The starting design is an 84-residue helical minibinder directed against a GHMP kinase N-terminal domain-containing protein from Hyphomicrobiales.

Target sequence: MPTQHSTSSIEPAGGIASSTTRELIEATADEIWRPQMYHQAFGGTDAAEIIAEDGPQPGNNCGHGDALCCGTFGELLQGQLPARSLSWDPHFLVTMPIALFARAHFIPIAGTRSVTVYPSHKVKAKRLAENLVIAFGVSGGILHLQSELPEGKGLASSSADLVATARSIACCFKRRVRTSLIEKLMAEIEPSDGVMYPGVVAYQQRACSLLSFLGQMPPLAIVGIDEGGTLETVDYDQRRGEISASHRAEYQELLDRARRAIPLGDTATIGRIATASALLHQERTPKEHLNSMLKASEATNALGVIVAHSGTMIGILLDRMAADFPRKLRSVLAHVSPFDNSPKIYLTMTGSR

Starting design: MTRAERRVFEYSYALHVKVKLTDEEQDKLDDMIIEAYEAVEENPDPDDEENNELINDLFDVAEEILKKHGASTDKLDELKDEYE

In silico complex, binder last:
């Protein structure tokens, strides 16, 4: 007699939920995702309205867990710092948190430590969930992931899934999960993007270590294009191989400027930092449309350009609080349309409740 | 998060712009800011005792840093009055 039978009454055959369950998951994702609502003139907008739509998960199922984690639009800055010692990892980034979310919903099932994940290809989230339930000494169950973040584009889809997963399990079992525990669990699985922190951080993504908390990103919009394809982190690092001492000094200067500009809300300097990082990165890993995006940014008097340093995205930064934001947004869209038919608008996280 | 809490956090994460912190001071301040911020986000009740303790600990560390560096505590005192 084969012993292959599931010990759980809800384990789906073939790894795909029923059509009714799939329809519920897809409908819930549509209700969470409201990107068109955030590209309109945002300056002076009621922050409570935005927080209510993008805030923490609603927790509407008794005994379940729900949680969110935002992604990042590439990085404000990514490179290597001057080495502090032979053992000190020089790789770092500064995050650009955006109002796009991975959502995790956890349903506990007594009598197992196993976690079944939907969609079934999210194997990293399955591993993190199983490790966490063991660490908490609690049951496994079912994990549903719904993400607004496209995979492999440099928007931190994988990291956001892991953070949301950890938070959903902590929510489910009424446990506190510190950011440092999430960081440690993620480090056992992959390099992370620092999205577990509640704002903008300078972060050592390979060492999985916080360098500095910079506070909240000012309200910006990002008019983004996708050059297509995907990048692997290992291939990205190999192409960046050797960074000169002069370039490492430039990265340190940019980091020092970011540590002042972000707490002060200096959007012009933030835009210049992003542009400088994109230009340094271009020397090593060229993006086809960077020069076109730079020209569009200059022509529209935008803040500058930002890239996914390990991804395929390029964006133009706009200040959402500027009086001419609606005009600049329309102008930027018009300047981009000749070389990209479907730019998307991303909004930075401006804080939370 | 109340306006008073937000202003304490804004002051705290900008403190290194006002005084040159040692690496140890920066690490301690970052840890305390993050812990208090996460606690307030998880439970936004302004009367929560744990949140109040974390915010008061943040005030104490910021004051200690300012005094050690010979910097004015006037703005911090204003924020403490608003918080209370």

The binder rests on the target through its first two helices. From helix 1, Y13 lies against target F213, L214, G215 and P263, H16 hydrogen-bonds to the backbone of target R259, and V17 touches target L264. From helix 2, I33 and I34 meet target F213, I34 also reaches target L210, and Y37 covers target P198.

Each mutant is made from, and compared with, the best binder so far, called the parent. All structures and outcomes here are computed predictions, plausible but untested by experiment.

## Positions 33 and 52

Mutating I to E at position 33 and N to Q at position 52 is predicted to weaken binding greatly. The parent's I33 lies against target F213, while its N52 makes no lasting contact. The mutant cannot be placed reliably, but a carboxylate beside a nonpolar ring is a plausible cause.

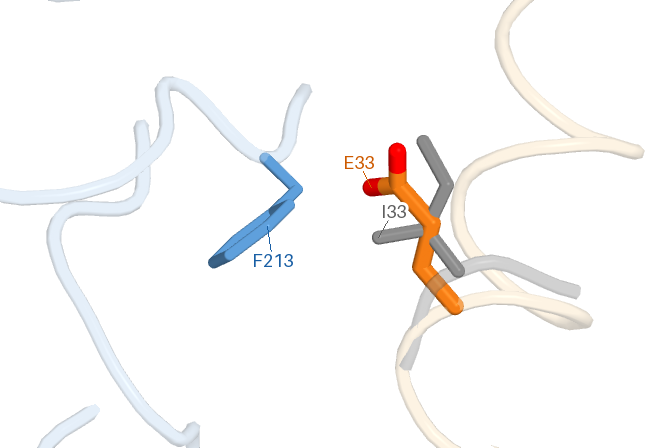
I to E at position 33, overlaid on the parent's pose, with the old side chain gray, the new one orange and target F213 blue. Each close-up shows one of several predicted models, with close polar atoms joined by dashes; the text goes by what most predictions agree on, which may be fewer bonds.

## Positions 12 and 16

Should S to M at position 12 and H to S at position 16 be adopted, the target is expected to be held more weakly. Binder S12 has no stable partner, whereas H16 engages target R259. Serine may be too short to replace histidine, although the mutant's placement is uncertain and the methionine could also contribute.

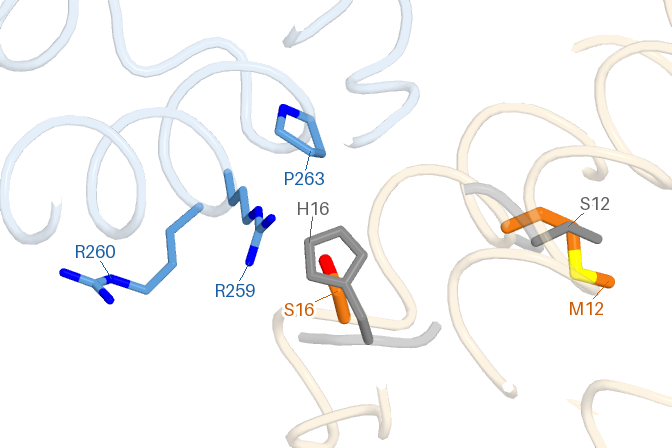
H to S at position 16 and S to M at position 12, with target R259, R260 and P263.

## Positions 16 and 63

Predicted binding after H to Q at position 16 and E to L at position 63 is stronger, and this mutant becomes the parent. Binder Q16 gives up the histidine's hydrogen bond and only grazes target R259 and R260, while position 63 stays out of contact. The binder shifts, bringing its D30 against target S212. This reseating may explain the gain, but neither mutation can be credited alone.

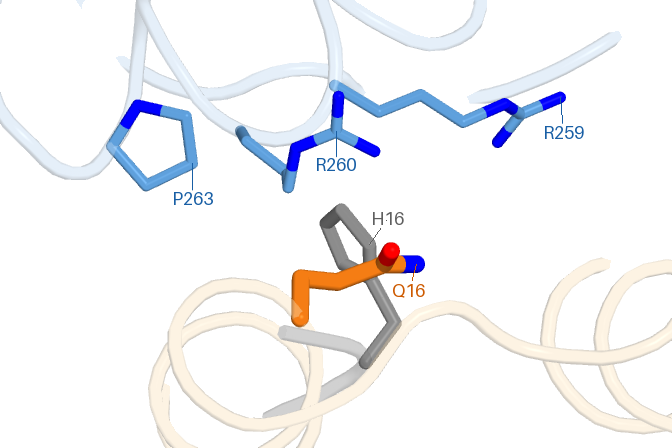
H to Q at position 16, with target R259, R260 and P263.

## Positions 13 and 26

Mutating Y to R at position 13 and Q to D at position 26 sharply weakens modelled binding. The parent's Y13 lies on target L214, G215 and P263 and hydrogen-bonds to the G215 backbone, while its Q26 touches target R259. No dependable pose emerges, but arginine probably suits the largely nonpolar patch poorly.

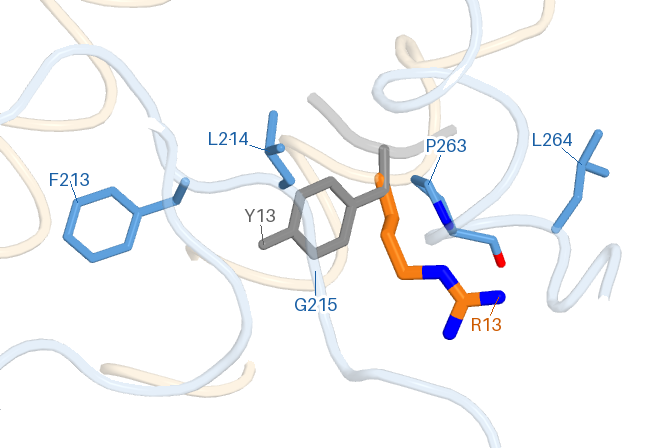
Y to R at position 13, overlaid on the parent's pose, with target L214, G215 and P263.

## Positions 13 and 38

With Y to R at position 13 and E to D at position 38, the target is predicted to be held far more weakly. Binder R13 reaches target F213 but keeps none of the tyrosine's contacts. Binder D38, one methylene shorter than glutamate, loses the salt bridge to target R178. Either loss could matter.

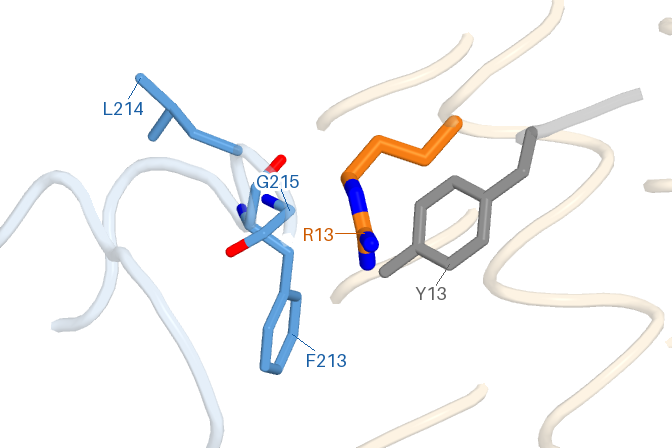
Y to R at position 13, with the parent overlaid on the new pose beside target F213, L214 and G215.

## Positions 27 and 42

Computed binding after D to Y at position 27 and E to R at position 42 is much weaker. Binder Y27 still touches target R84 but cannot keep the aspartate's salt bridge. Binder R42 replaces a salt bridge to target R178 with a close approach of like charges, and the pose shifts. These target arginines appear to prefer acidic partners.

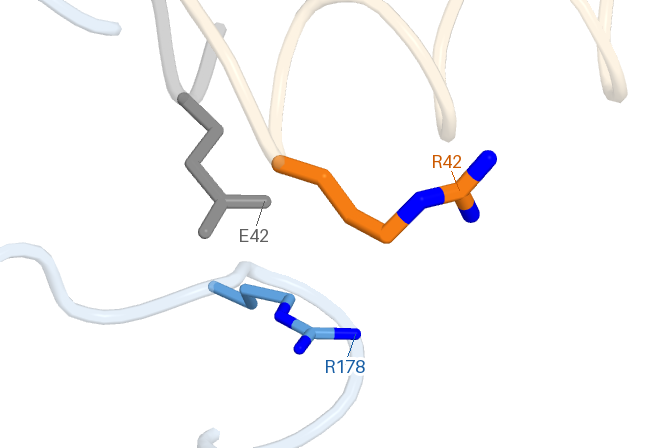
E to R at position 42, with target R178.

## Positions 13 and 17

Mutating Y to A at position 13 and V to T at position 17 has essentially no effect on predicted binding, so the parent is retained. Binder A13 merely brushes target P263, while T17 keeps the valine's contact with target L264 and adds P263. Binder E42 also settles against target R178. These gains may offset the missing ring, which seems dispensable in this pairing.

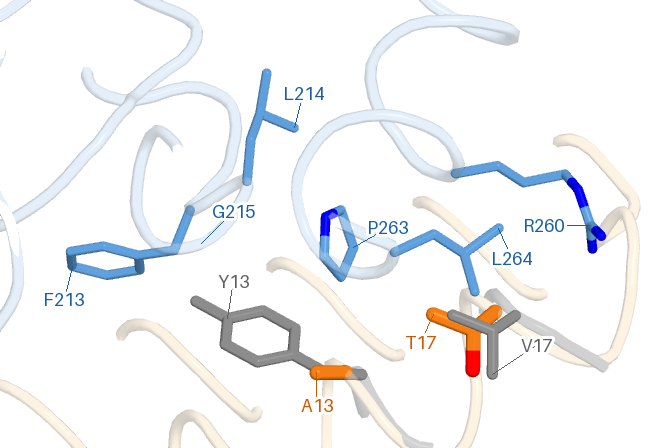
Y to A at position 13 and V to T at position 17, with target G215, P263 and L264.

## Positions 9 and 26

Should F to Y at position 9 and Q to Y at position 26 be adopted, the expected hold on the target is far weaker. The parent's F9 touches target F213, and its Q26 touches target R259. A hydroxyl at the nonpolar contact or extra bulk at position 26 could be responsible, but the mutant yields no trustworthy pose.

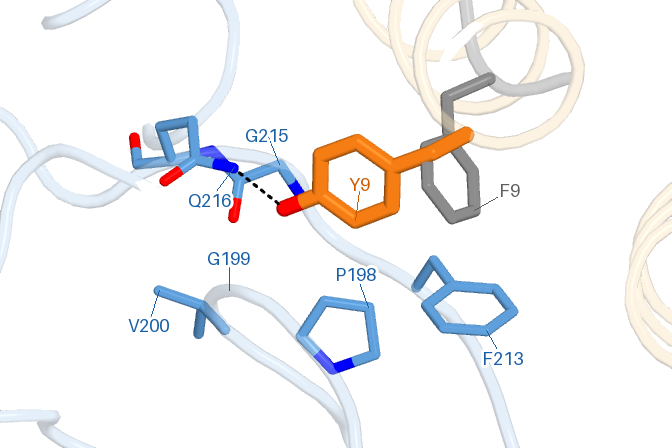
F to Y at position 9, with target P198, F213 and Q216.

## Positions 37 and 42

Modelled binding after Y to F at position 37 and E to I at position 42 is much weaker. Binder F37 preserves the contacts with target P198 and F213 and adds Y197. Binder I42 touches target R178 but forfeits the salt bridge. The lost charge is the more visible explanation, though the missing hydroxyl may also count.

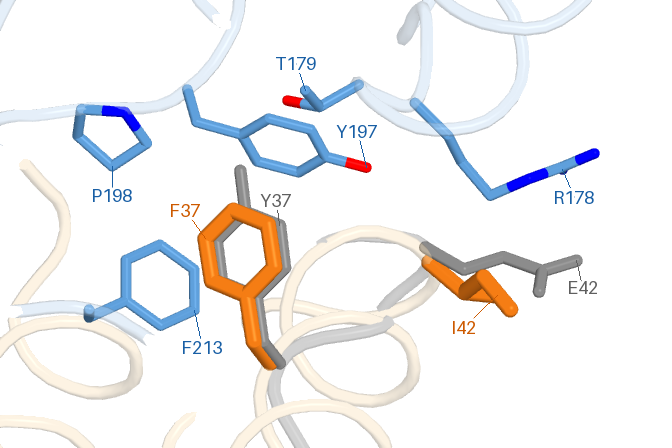
Y to F at position 37 and E to I at position 42, with the parent overlaid on the new pose beside target R178, Y197, P198 and F213.

## Positions 30 and 38

Mutating D to G at position 30 and E to K at position 38 is predicted to weaken binding severely. The parent's D30 hydrogen-bonds to target S212 and pairs with target R259, while its E38 pairs with target R178. The mutant's position is unresolved. Glycine removes one acid and may loosen the helix, and lysine presumably repels the arginine.

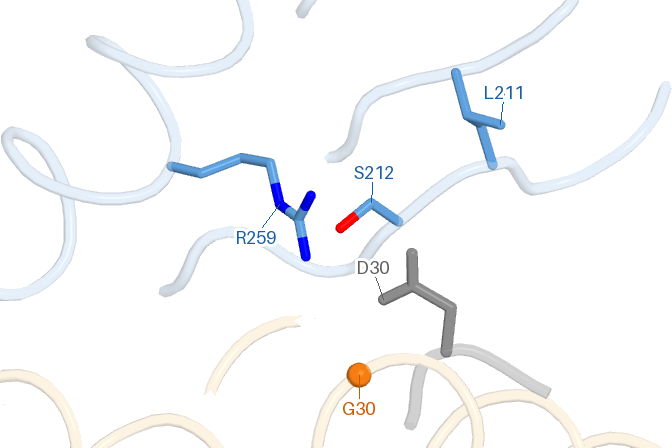
D to G at position 30, with target L211, S212 and R259.

## Positions 9 and 65

With F to L at position 9 and I to L at position 65, the target is predicted to be held far more tightly, and this mutant becomes the parent. Binder L9 still touches target F213, and position 65 makes no lasting contact before or after. Binder Y13 trades target P263 for F213, and binder E42 settles against target R178. The smaller leucine may let helix 1 fit better around target F213, though position 65 could act through the fold.

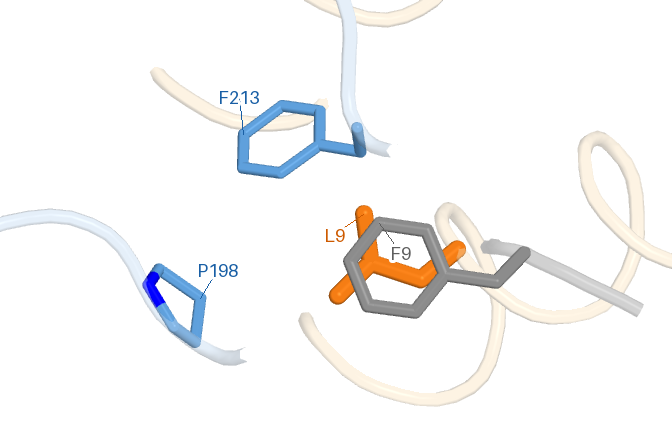
F to L at position 9, with target P198 and F213.

## Positions 38 and 42

Predicted binding after E to Q at position 38 and E to D at position 42 is much weaker. Binder D42 keeps its salt bridge to target R178, whereas Q38 leaves that arginine and only skims target S180 and Y197. Since glutamine nearly matches glutamate in size, the charge at position 38 is the likelier loss.

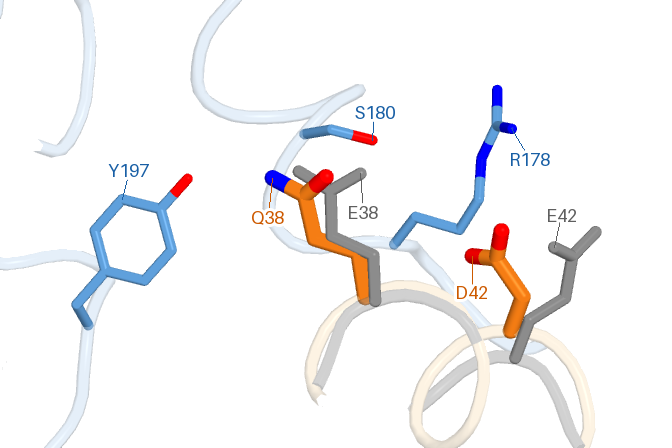
E to Q at position 38 and E to D at position 42, with target R178, S180 and Y197.

## Positions 33 and 39

Mutating I to E at position 33 and A to S at position 39 greatly weakens computed binding. Unlike isoleucine, binder E33 scarcely reaches target F213, and S39 loses a faint contact with target R178. Binder Y13 also leaves target F213, and binder D30 leaves target S212. Charge again seems ill suited to position 33, although the serine may share the blame.

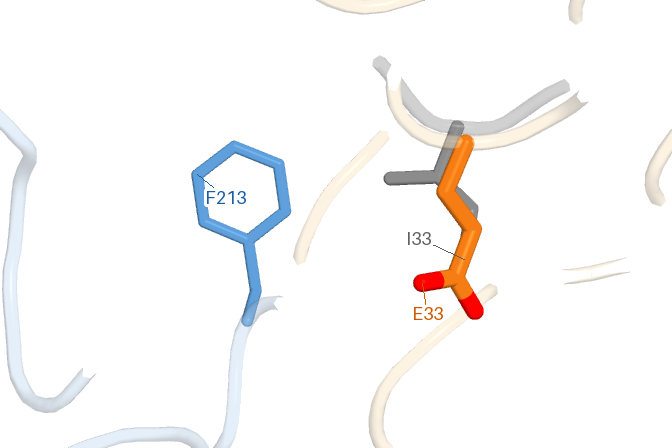
I to E at position 33, with target F213.

## Positions 37 and 41

Should Y to W at position 37 and E to N at position 41 be adopted, the target is expected to be held far more weakly. Binder W37 still covers target P198 and F213. Binder N41 retains target R178 and the hydrogen bond to the T179 backbone, but loses the glutamate's other contacts with that threonine. Packing also loosens at binder M1, D30 and E38, perhaps reflecting the larger ring or the shorter, neutral side chain.

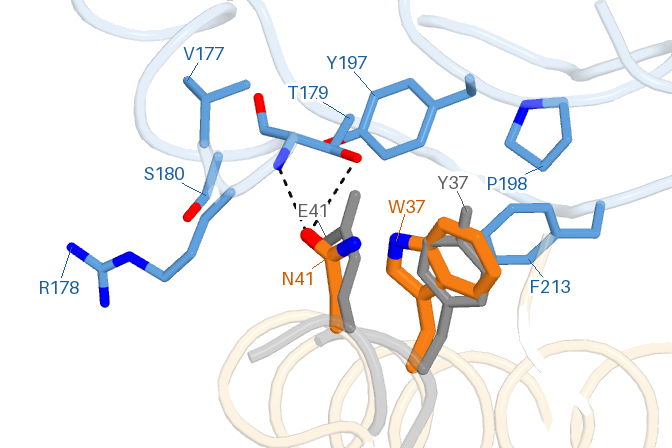
Y to W at position 37 and E to N at position 41, with target R178, T179, P198 and F213.

## Positions 9 and 13

Modelled binding after L to F at position 9 and Y to K at position 13 is much weaker. Both residues leave target F213, with F9 moving to target Q216 and K13 to target P263. The binder shifts and, despite new hydrogen bonds elsewhere, loses the salt bridge from its D27 to target R84. Restored bulk and added positive charge may both contribute.

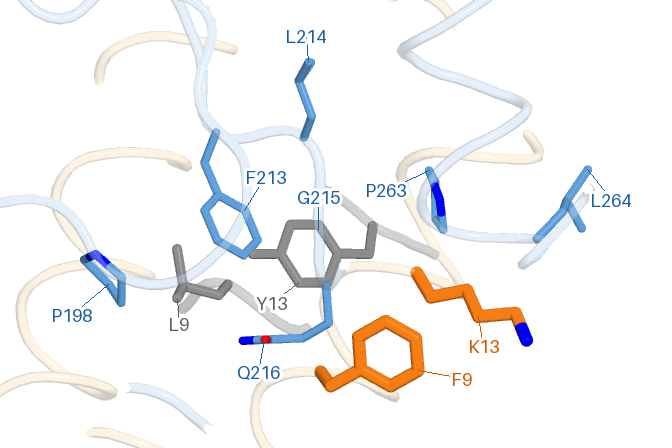
L to F at position 9 and Y to K at position 13, with target F213, Q216 and P263.

## Positions 3 and 39

Mutating R to K at position 3 and A to S at position 39 is predicted to weaken binding greatly. Position 3 stays out of contact, and binder S39, like alanine, only grazes target R178. Neighbouring binder E38, however, loses its salt bridge to that arginine. This may account for the decline, but the mutated residues' own contacts do not explain it.

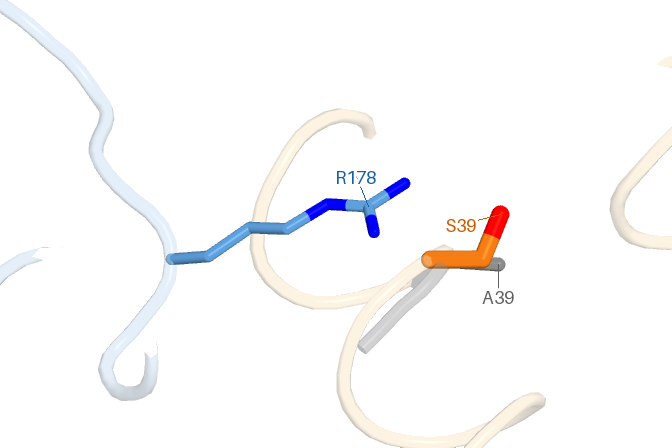
A to S at position 39, with target R178.

## Positions 30 and 38 revisited

With D to Y at position 30 and E to W at position 38, the predicted hold on the target is far weaker. Bulky, neutral rings replace the acids that pair with target R259 and R178, and no reliable pose results. Lost charge pairing and crowding are both plausible causes.

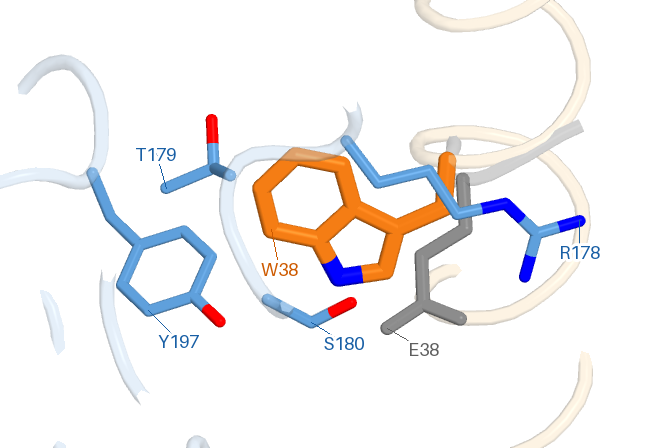
E to W at position 38, overlaid on the parent's pose, with target R178, T179, S180 and Y197.

## The resulting design and the target's preferences

The best design carries H to Q at position 16, E to L at position 63, F to L at position 9 and I to L at position 65. Its interface is modelled with confidence, and it is predicted to bind far better than the starting design.

Final sequence: MTRAERRVLEYSYALQVKVKLTDEEQDKLDDMIIEAYEAVEENPDPDDEENNELINDLFDVALELLKKHGASTDKLDELKDEYE

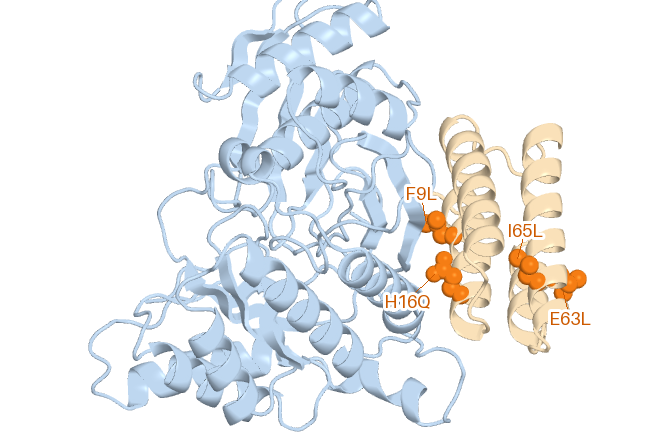
The final complex, with the target pale blue, the binder pale orange and the mutated side chains as orange spheres.

The predictions favor a nonpolar centre bordered by acids. Binder L9, Y13, I33 and Y37 gather around target F213, with binder V17 and I34 extending the nonpolar face. Binder D27 pairs with target R84, D30 with target R259 and S212, and E38 and E42 with target R178, while binder E41 hydrogen-bonds to target T179.

Because the mutations come in pairs, individual preferences remain inferences. The models favor leucine over an aromatic ring at position 9, tyrosine at 37, alanine at 39, and the length and charge of glutamate at 38 and 41. They accept glutamine at 16, and alanine at 13 alongside threonine at 17. They disfavor positive charge at 13, negative charge at 33, and neutralizing or reversing the acids that face the target's arginines.